Researcher: The target is a cupin domain-containing protein from a Saprospiraceae bacterium.

Target sequence: MNVIIHEINEKLKTSDHPVARIFYKSGDSKILLIGFLKGMTLAQHKTHVPAMLVVLSGEVKYIQENKILVLHKYDSQDIPLEVKHEVFAEADSLCMLIKC

Starting nanobody, numbered sequentially along the chain: QVQLQESGGGLVQAGGSLRLSCAASERINSSYLIGWFRQGPGKEREFAAAILWGGGSRYYADSVKGRFTISRDNDKNTVYLQMNSLKPDDTAVYYCAAVVKIREVDPREEKDYDYWGQGTQVTVSS

The two are predicted to dock like this:
């Protein structure tokens, strides 16, 4: 477990953008861990499968066309299919992205 | 308790340009959403554009996309609305509005905005 988070944290020391790693994968399902430093943005994109964002630590804004939502530790937000979204880190943060 | 002051309104011929400014009375930070709304003669107030200070996401009404550009100047604590290719239908009072502490908002929904300026008149003549 801590190996993947350690890798994320080490890469964040030199990264200009959020760092994502596969945490778990089985069949068509995968779970990503995504690390952010304060002020980083996970750039706008769409998901093509149902997804959920979960905040494990820190604070982020979930941003889509008609919604801006602040998420704190242990908050979750469903990501609708085919909706452009981005994530902005208000603080150093670790998130989980669950794709099923 | 932010106060918002619009400026830059006026009379302009169709096809012309204007730049509106919205100055905030306190430092704008990453939690702020700043929007522009407008109310034309005999019409309800409608969304024009918004900018999220943290991350810089920008939102536009379909009627102004490609013609209006919202921007910010951190040093001047100011949001700008550059309005190009103006049409008579753009004639309105333009209001600057702010959400200073976001929990969950729709940037296009005027009732989500807590603070409002007095408005500045833009008149586009044929």
């Amino acid at each position: 477990m801590n190996v993947i988070i350690h890798e994320i944290n080490e890469k964040l020391k030199t990264s200009d953008h959020p760092v994502a790693r596969i945490f778990y994968k089985s069949g068509d399902s995968k779970i990503l861990l995504i690390g952010f430093l304060k002020g980083m943005t996970l750039a706008q994109h769409k998901t093509h499968v149902p997804a959920m964002l979960v905040v494990l630590s820190g604070e982020v804004k979930y941003i889509q066309e008609n919604k801006i939502l602040v998420l704190h530790k242990y908050d979750s937000q469903d990501i609708p299919l085919e909706v452009k979204h981005e994530v902005f880190a208000e603080a150093d943060s670790l998130c989980m992205l669950i794709k099923c | 308790q932010v106060q918002l002051q619009e400026s830059g309104g006026g009379l302009v011929q169709a096809g012309g340009s204007l730049r509106l400014s919205c100055a905030a009375s306190e430092r704008i930070n990453s939690s702020y959403l700043i929007g522009w709304f407008r109310q034309g003669p005999g019409k309800e107030r409608e969304f024009a554009a918004a900018i999220l200070w943290g991350g810089g996401s920008r939102y536009y009404a379909d009627s102004v996309k490609g013609r209006f550009t919202i921007s910010r100047d951190n040093d001047k604590n100011t949001v700008y609305l550059q309005m190009n290719s103006l049409k008579p239908d753009d004639t309105a009072v333009y209001y600057c509005a702010a959400v200073v502490k976001i929990r969950e908002v729709d940037p296009r929904e005027e009732k989500d905005y807590d603070y409002w300026g007095q408005g500045t008149q833009v008149t586009v003549s044929s």

Modeller: Nothing here is measured: the structures and all effects on binding are computed.

Researcher: Take S31N, L52F and Y59P. Binder Ser31 grazes target Lys61. In the binder's CDR2, Leu52 packs against target Lys61, Ile63 and Ile68, and Tyr59 against target Glu65 and Ile68.

Modeller: This variant scores far below the starting design, our reference, and has no reliable pose. Phenylalanine may crowd the site, while proline removes an aromatic ring and restricts the backbone.

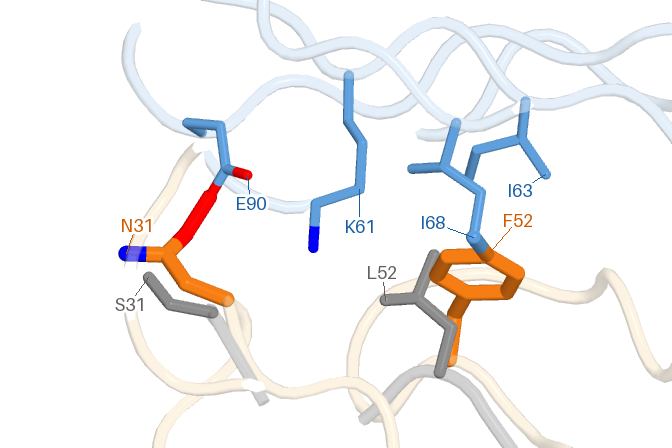
Binder L52F and S31N near target Lys61, Ile63, Ile68 and Glu90, with old side chains gray, new ones orange and target residues blue. These views use one predicted model apiece and draw its polar contacts as dashes; the text counts only contacts that most of the models share.

Researcher: What about Y59R with D106E? Binder Tyr59 covers target Glu65 and Ile68, and Asp106 in CDR3 rests on target Asn66.

Modeller: The pair scores far below the reference, with no dependable placement. Arginine may be a poor replacement for a ring beside hydrophobic Ile68.

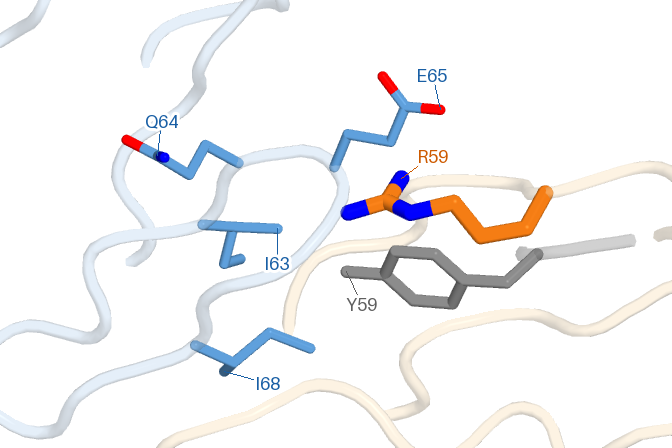
Binder Y59R with target Ile63, Gln64, Glu65 and Ile68.

Researcher: And L52I, E104T and D106I? Binder Leu52 meets target Lys61, Ile63 and Ile68, Glu104 meets target Leu69, and Asp106 meets target Asn66.

Modeller: Together they score far below the reference, and the pose is uncertain. Each new side chain branches close to the backbone, which might distort the loops.

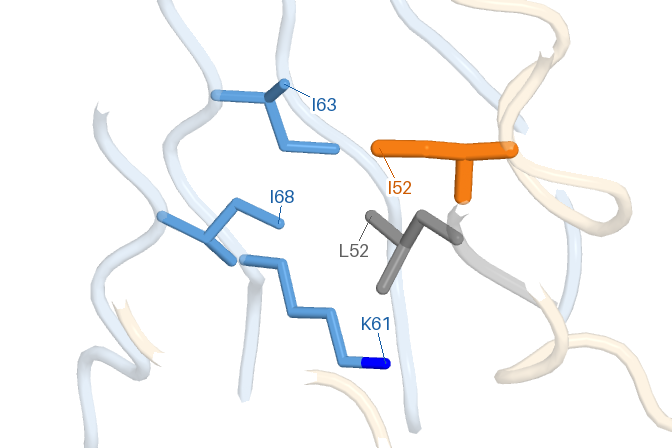
Binder L52I with target Lys61, Ile63 and Ile68.

Researcher: How do L33M and P107G fare? Binder Leu33 in CDR1 and Pro107 in CDR3 both touch target Ile68, and Pro107 also touches target Asn66.

Modeller: They score far below the reference, without a convincing pose. Glycine gives up proline's packing surface and rigidity, possibly loosening CDR3.

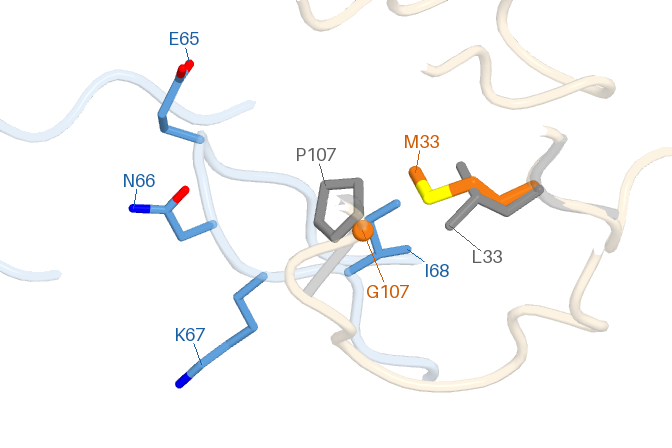
Binder P107G and L33M overlaid on the reference pose, with target Glu65, Asn66, Lys67 and Ile68.

Researcher: Consider S30D, G54S and Y59D. Binder Ser30 hydrogen-bonds to target Glu90 and, through its backbone, Lys61. Binder Gly54 skims target Lys61 and Phe88, while Tyr59 lies on target Glu65 and Ile68.

Modeller: The variant scores far below the reference and cannot be placed with confidence. Both aspartates would sit near target glutamates, so repulsion is plausible.

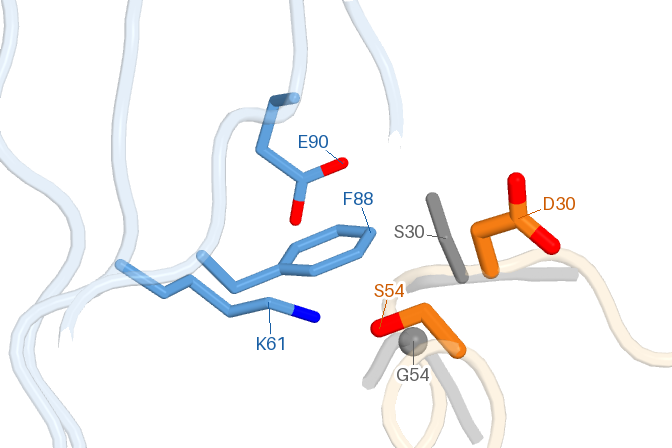
Binder S30D and G54S overlaid on the reference pose, with target Lys61, Phe88 and Glu90.

Researcher: What of I102L, R103Y and D106Y? Binder Ile102 packs against target Ile68 and Val70, Arg103 pairs backbones with target Val70, and Asp106 touches target Asn66.

Modeller: This set scores far below the reference, with no trustworthy pose. The bulky rings might disturb the way CDR3 lies along the target strand.

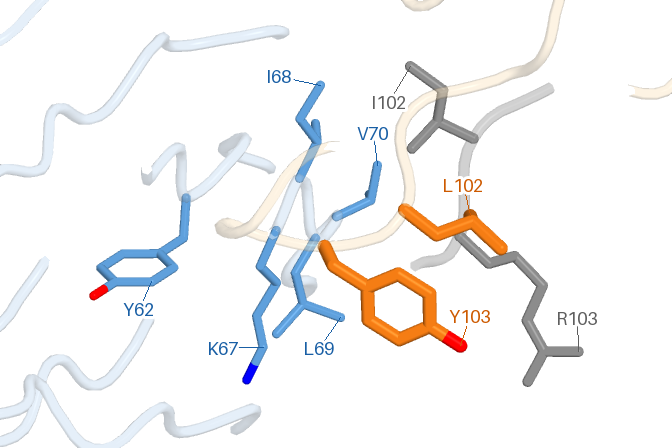
Binder R103Y and I102L overlaid on the reference pose, with target Tyr62, Lys67, Ile68, Leu69 and Val70.

Researcher: And S31M with L52F? Binder Ser31 only brushes target Lys61, whereas Leu52 sits against target Lys61, Ile63 and Ile68.

Modeller: It scores far below the reference, and no pose is reliable. Both variants carrying L52F do poorly, which suggests crowding without isolating it.

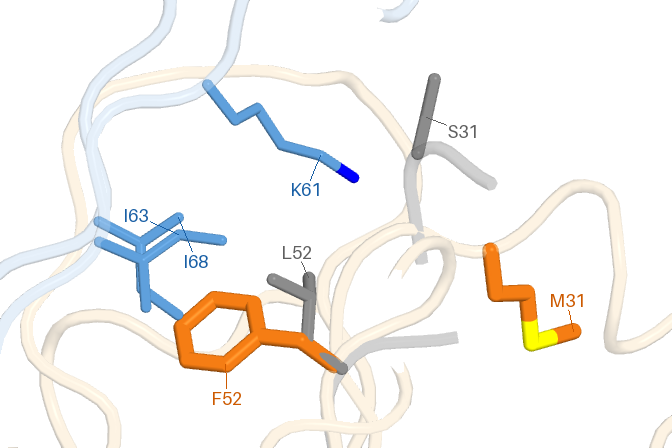
Binder L52F and S31M overlaid on the reference pose, with target Lys61, Ile63 and Ile68.

Researcher: Take S30G, G54N and R108L. Binder Ser30 bonds to target Lys61 and Glu90, and Gly54 skims target Lys61 and Phe88. Binder Arg108 forms a salt bridge with target Glu65 and a hydrogen bond with Asn66.

Modeller: These score far below the reference. Binder Asn54 gains packing on target Phe88, but Gly30 and Leu108 keep only glancing contacts. The lost polar bonds probably outweigh that gain.

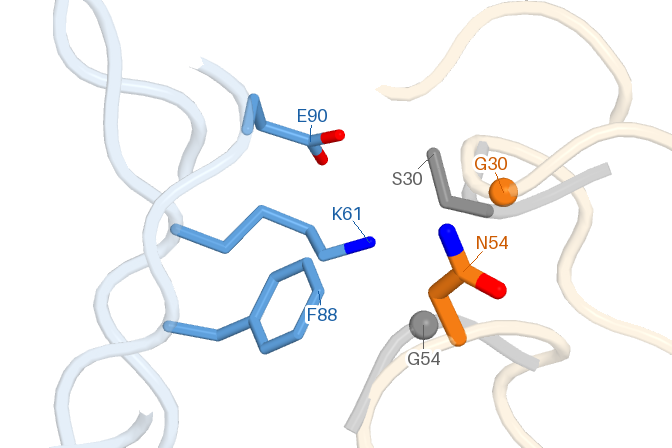
Binder S30G and G54N with target Lys61, Phe88 and Glu90.

Researcher: What about S31Q, L52K and R103S? Binder Ser31 grazes target Lys61, Leu52 packs on target Lys61, Ile63 and Ile68, and Arg103 pairs backbones with target Val70.

Modeller: The variant scores far below the reference, its placement unresolved. Binder Lys52 would bring positive charge to hydrophobic residues beside target Lys61, a likely mismatch.

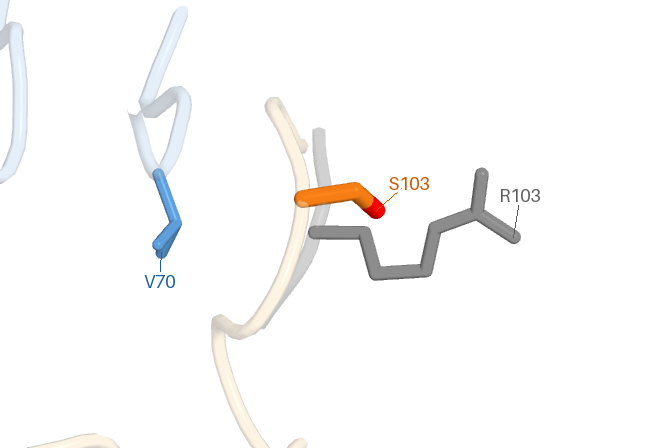
Binder R103S overlaid on the reference pose, with target Val70.

Researcher: How about G56A and D106N? Binder Gly56 in CDR2 has no stable target contact, and Asp106 rests on target Asn66.

Modeller: This pair scores above the reference and replaces it. Binder Asn106 keeps its packing, while the backbones of Ala56 and Gly54 gain hydrogen bonds to target Glu86 and Lys61, respectively. Alanine may steady CDR2, and asparagine removes a negative charge not far from target Glu65. Either could help.

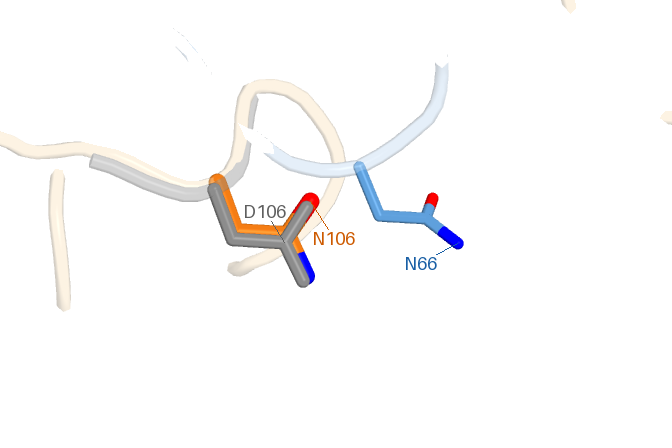
Binder D106N with target Asn66.

Researcher: And I28L, Y32A and Y59F? Binder Ile28 and Tyr32 make no lasting target contact. Binder Tyr59 packs on target Glu65 and Ile68 and hydrogen-bonds to the backbone of Gln64.

Modeller: Scoring above the reference, this variant takes its place. Binder Phe59 loses the hydrogen bond but adds packing on target Ile63, so the ring seems to matter more than the hydroxyl. Binder Arg108 gains packing on target Glu65, and Leu52 loses it on target Lys61. Binder Leu28 and Ala32 still make no steady contact, though they could shape CDR1.

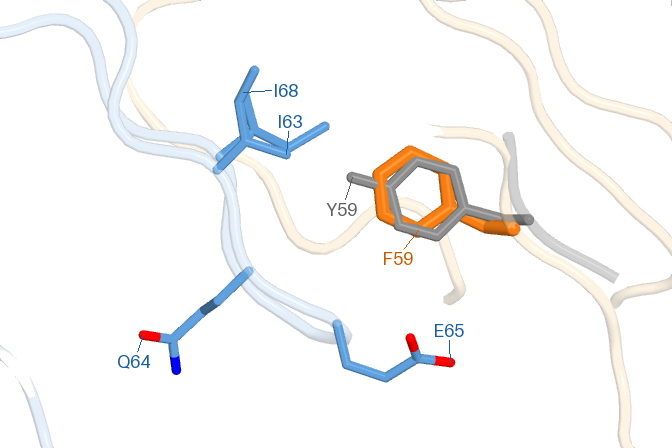
Binder Y59F with target Ile63, Gln64, Glu65 and Ile68.

Researcher: Consider S31A, G54T and E104K. Binder Ser31 brushes target Lys61 and Glu90, Gly54's backbone bonds to target Lys61, and Glu104 packs on target Leu69.

Modeller: They score below the reference. Binder Ala31 loses touch and Lys104 keeps its packing. Binder Thr54 retains the backbone bond, adds hydrogen bonds to target Lys61 and Glu90, and packs on Phe88. These contacts do not explain the drop, although the charge reversal near target Lys67 might contribute.

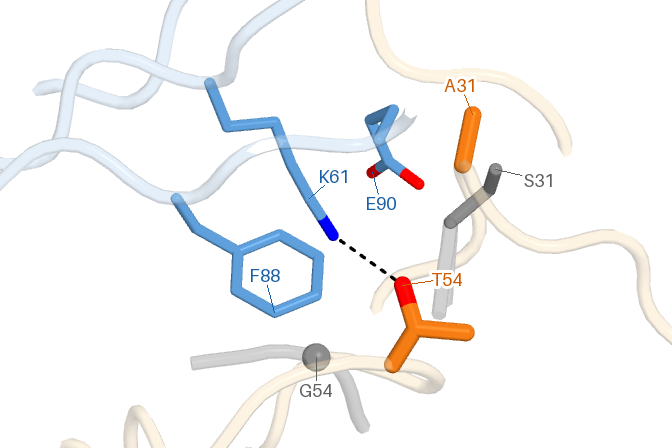
Binder G54T and S31A with target Lys61, Phe88 and Glu90.

Researcher: What of G54Y, S57Y and R108K? Binder Gly54 bonds to target Lys61, and Ser57 to target Glu86 through both backbone and side chain. Binder Arg108 engages target Glu65 and Asn66.

Modeller: That combination scores far below the reference. Binder Tyr54 packs on target Phe88, and Tyr57 packs on target Ile63 and Glu86 and bonds to Gln44, but the original hydrogen bonds disappear. Binder Lys108 keeps only the salt bridge. Added bulk apparently cannot replace those bonds.

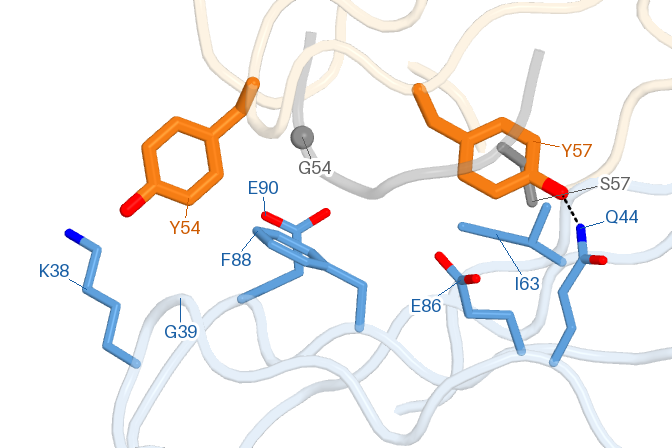
Binder S57Y and G54Y with target residues including Gln44, Ile63, Glu86, Phe88 and Glu90.

Researcher: And N29S with S31N? Binder Asn29 has no steady contact, and Ser31 grazes target Lys61 and Glu90.

Modeller: This one scores about level with the reference, which stays. Binder Ser29 remains out of contact, and Asn31 also brushes target Glu59 and Val70. Binder Leu52 regains packing on target Lys61 as Gly54 loses its bond there. Both edited positions seem peripheral.

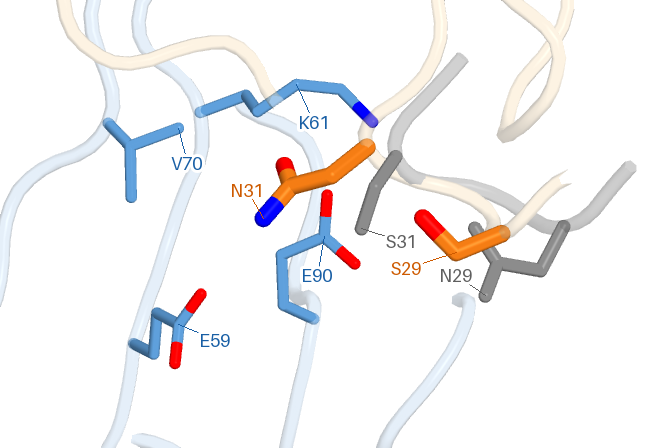
Binder S31N and N29S with target Glu59, Lys61, Val70 and Glu90.

Researcher: Take S31N, L52P and I102V. Binder Ser31 skims target Lys61 and Glu90, Leu52 packs on target Ile63 and Ile68, and Ile102 on target Ile68 and Val70.

Modeller: The variant scores above the reference and succeeds it. Binder Asn31 and Pro52 touch the target only lightly, and Val102 keeps just target Ile68. Binder Pro107 gains packing on target Lys67, while Arg108 loses its packing on target Glu65. The contacts offer little explanation, but proline may hold CDR2 in a suitable shape.

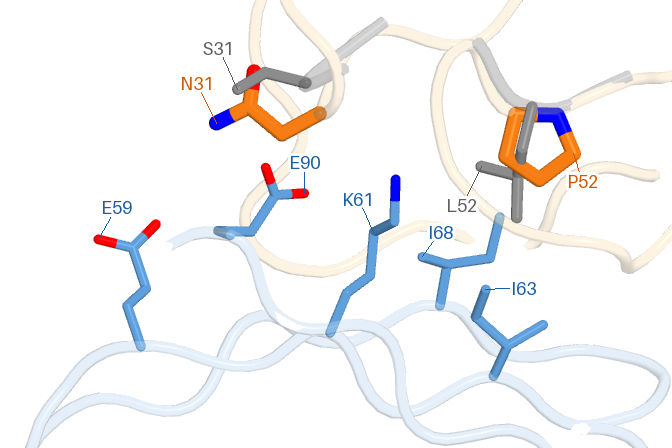
Binder L52P and S31N with target Glu59, Lys61, Ile63, Ile68 and Glu90.

Researcher: How do G54R, V102L and N106Y fare? Binder Gly54 bonds to target Lys61, Val102 touches target Ile68, and Asn106 touches target Asn66.

Modeller: They score far below the reference. Binder Arg54 keeps its bond and reaches target Phe88, Leu102 adds target Val70, and Tyr106 shifts to target Lys67. However, binder Val105 loses packing on target Ile68, Pro107 on target Asn66, and Ser30 on target Phe88. The larger side chains may unseat their neighbours.

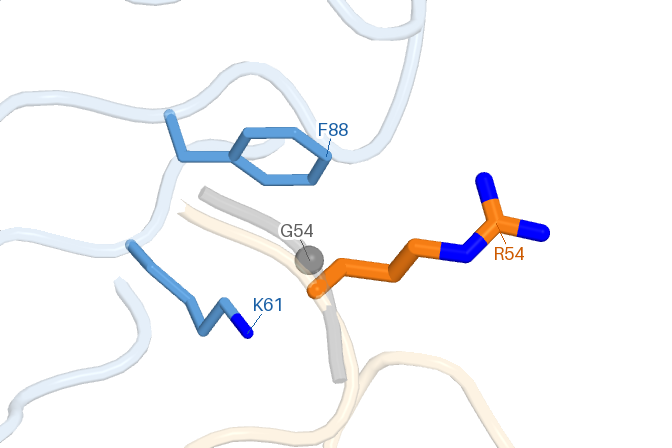
Binder G54R with target Lys61 and Phe88.

Researcher: What about A56G, F59Y and N106D, which restore starting residues? Binder Ala56 bonds to target Glu86, Phe59 packs on target Ile63, Glu65 and Ile68, and Asn106 on target Asn66.

Modeller: The reversions score far below the reference. Binder Asp106 and Tyr59 keep the packing, and Tyr59 adds bonds to the backbone of target Gln64 and Lys67. But binder Gly56 loses its bond, and Ser30 and Gly54 lose theirs to target Lys61, though Gly55 gains one. A looser CDR2 is one possible cause.

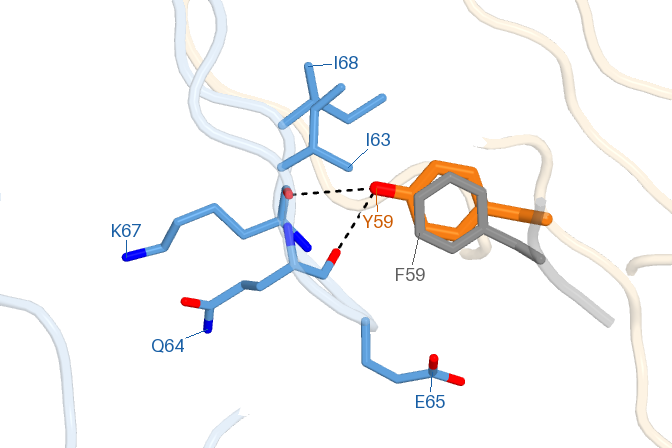
Binder F59Y with target Ile63, Gln64, Glu65, Lys67 and Ile68.

Researcher: And G55N with E104D? Binder Gly55 brushes target Glu86 and Phe88, and Glu104 packs on target Leu69.

Modeller: The pair scores below the reference. Binder Asn55 bonds to target Lys61 and packs on Phe88, while Asp104 keeps its packing and adds a salt bridge to target Lys67. Yet binder Gly54 and Ala56 lose their backbone bonds, which may cost more than the new contacts provide.

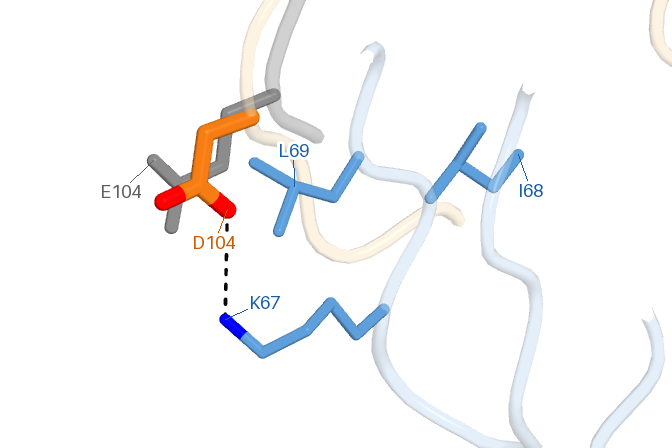
Binder E104D with target Lys67, Ile68 and Leu69.

Researcher: Which design is best overall?

Modeller: The one carrying I28L, S31N, Y32A, L52P, G56A, Y59F, I102V and D106N. It scores far above the start, with a confidently predicted interface.

Its sequence is: QVQLQESGGGLVQAGGSLRLSCAASERLNSNALIGWFRQGPGKEREFAAAIPWGGASRFYADSVKGRFTISRDNDKNTVYLQMNSLKPDDTAVYYCAAVVKVREVNPREEKDYDYWGQGTQVTVSS

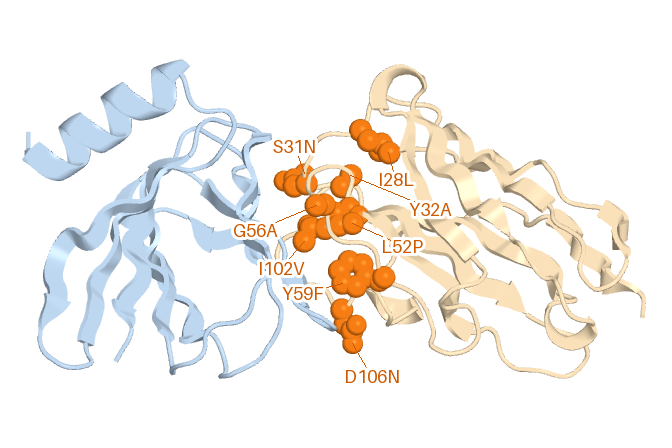
The whole final complex, with the target pale blue, the binder pale orange and side chains differing from the start as orange spheres.

Researcher: What does this target want from a binder?

Modeller: The predictions favor hydrophobic cover for target Ile68, supplied by binder Leu33, Phe59, Val102, Val105 and Pro107. Binder Arg103 and Val105 pair backbones with target Val70 and Ile68, and Glu104 packs on target Leu69.

Around that core, they favor small residues that allow hydrogen bonding: binder Ser30 to target Lys61 and Glu90, Gly54 to target Lys61, and Ala56 and Ser57 to target Glu86. Target Glu65 and Asn66 suit binder Arg108, with neutral Asn106 alongside, and compact proline is accommodated at binder position 52.

They disfavor replacing binder Gly54 or Gly55, losing the ring at 59, putting bulk at 57 or 106, and trading backbone bonds for extra side-chain contacts. Because the substitutions always come in groups, each preference remains an inference.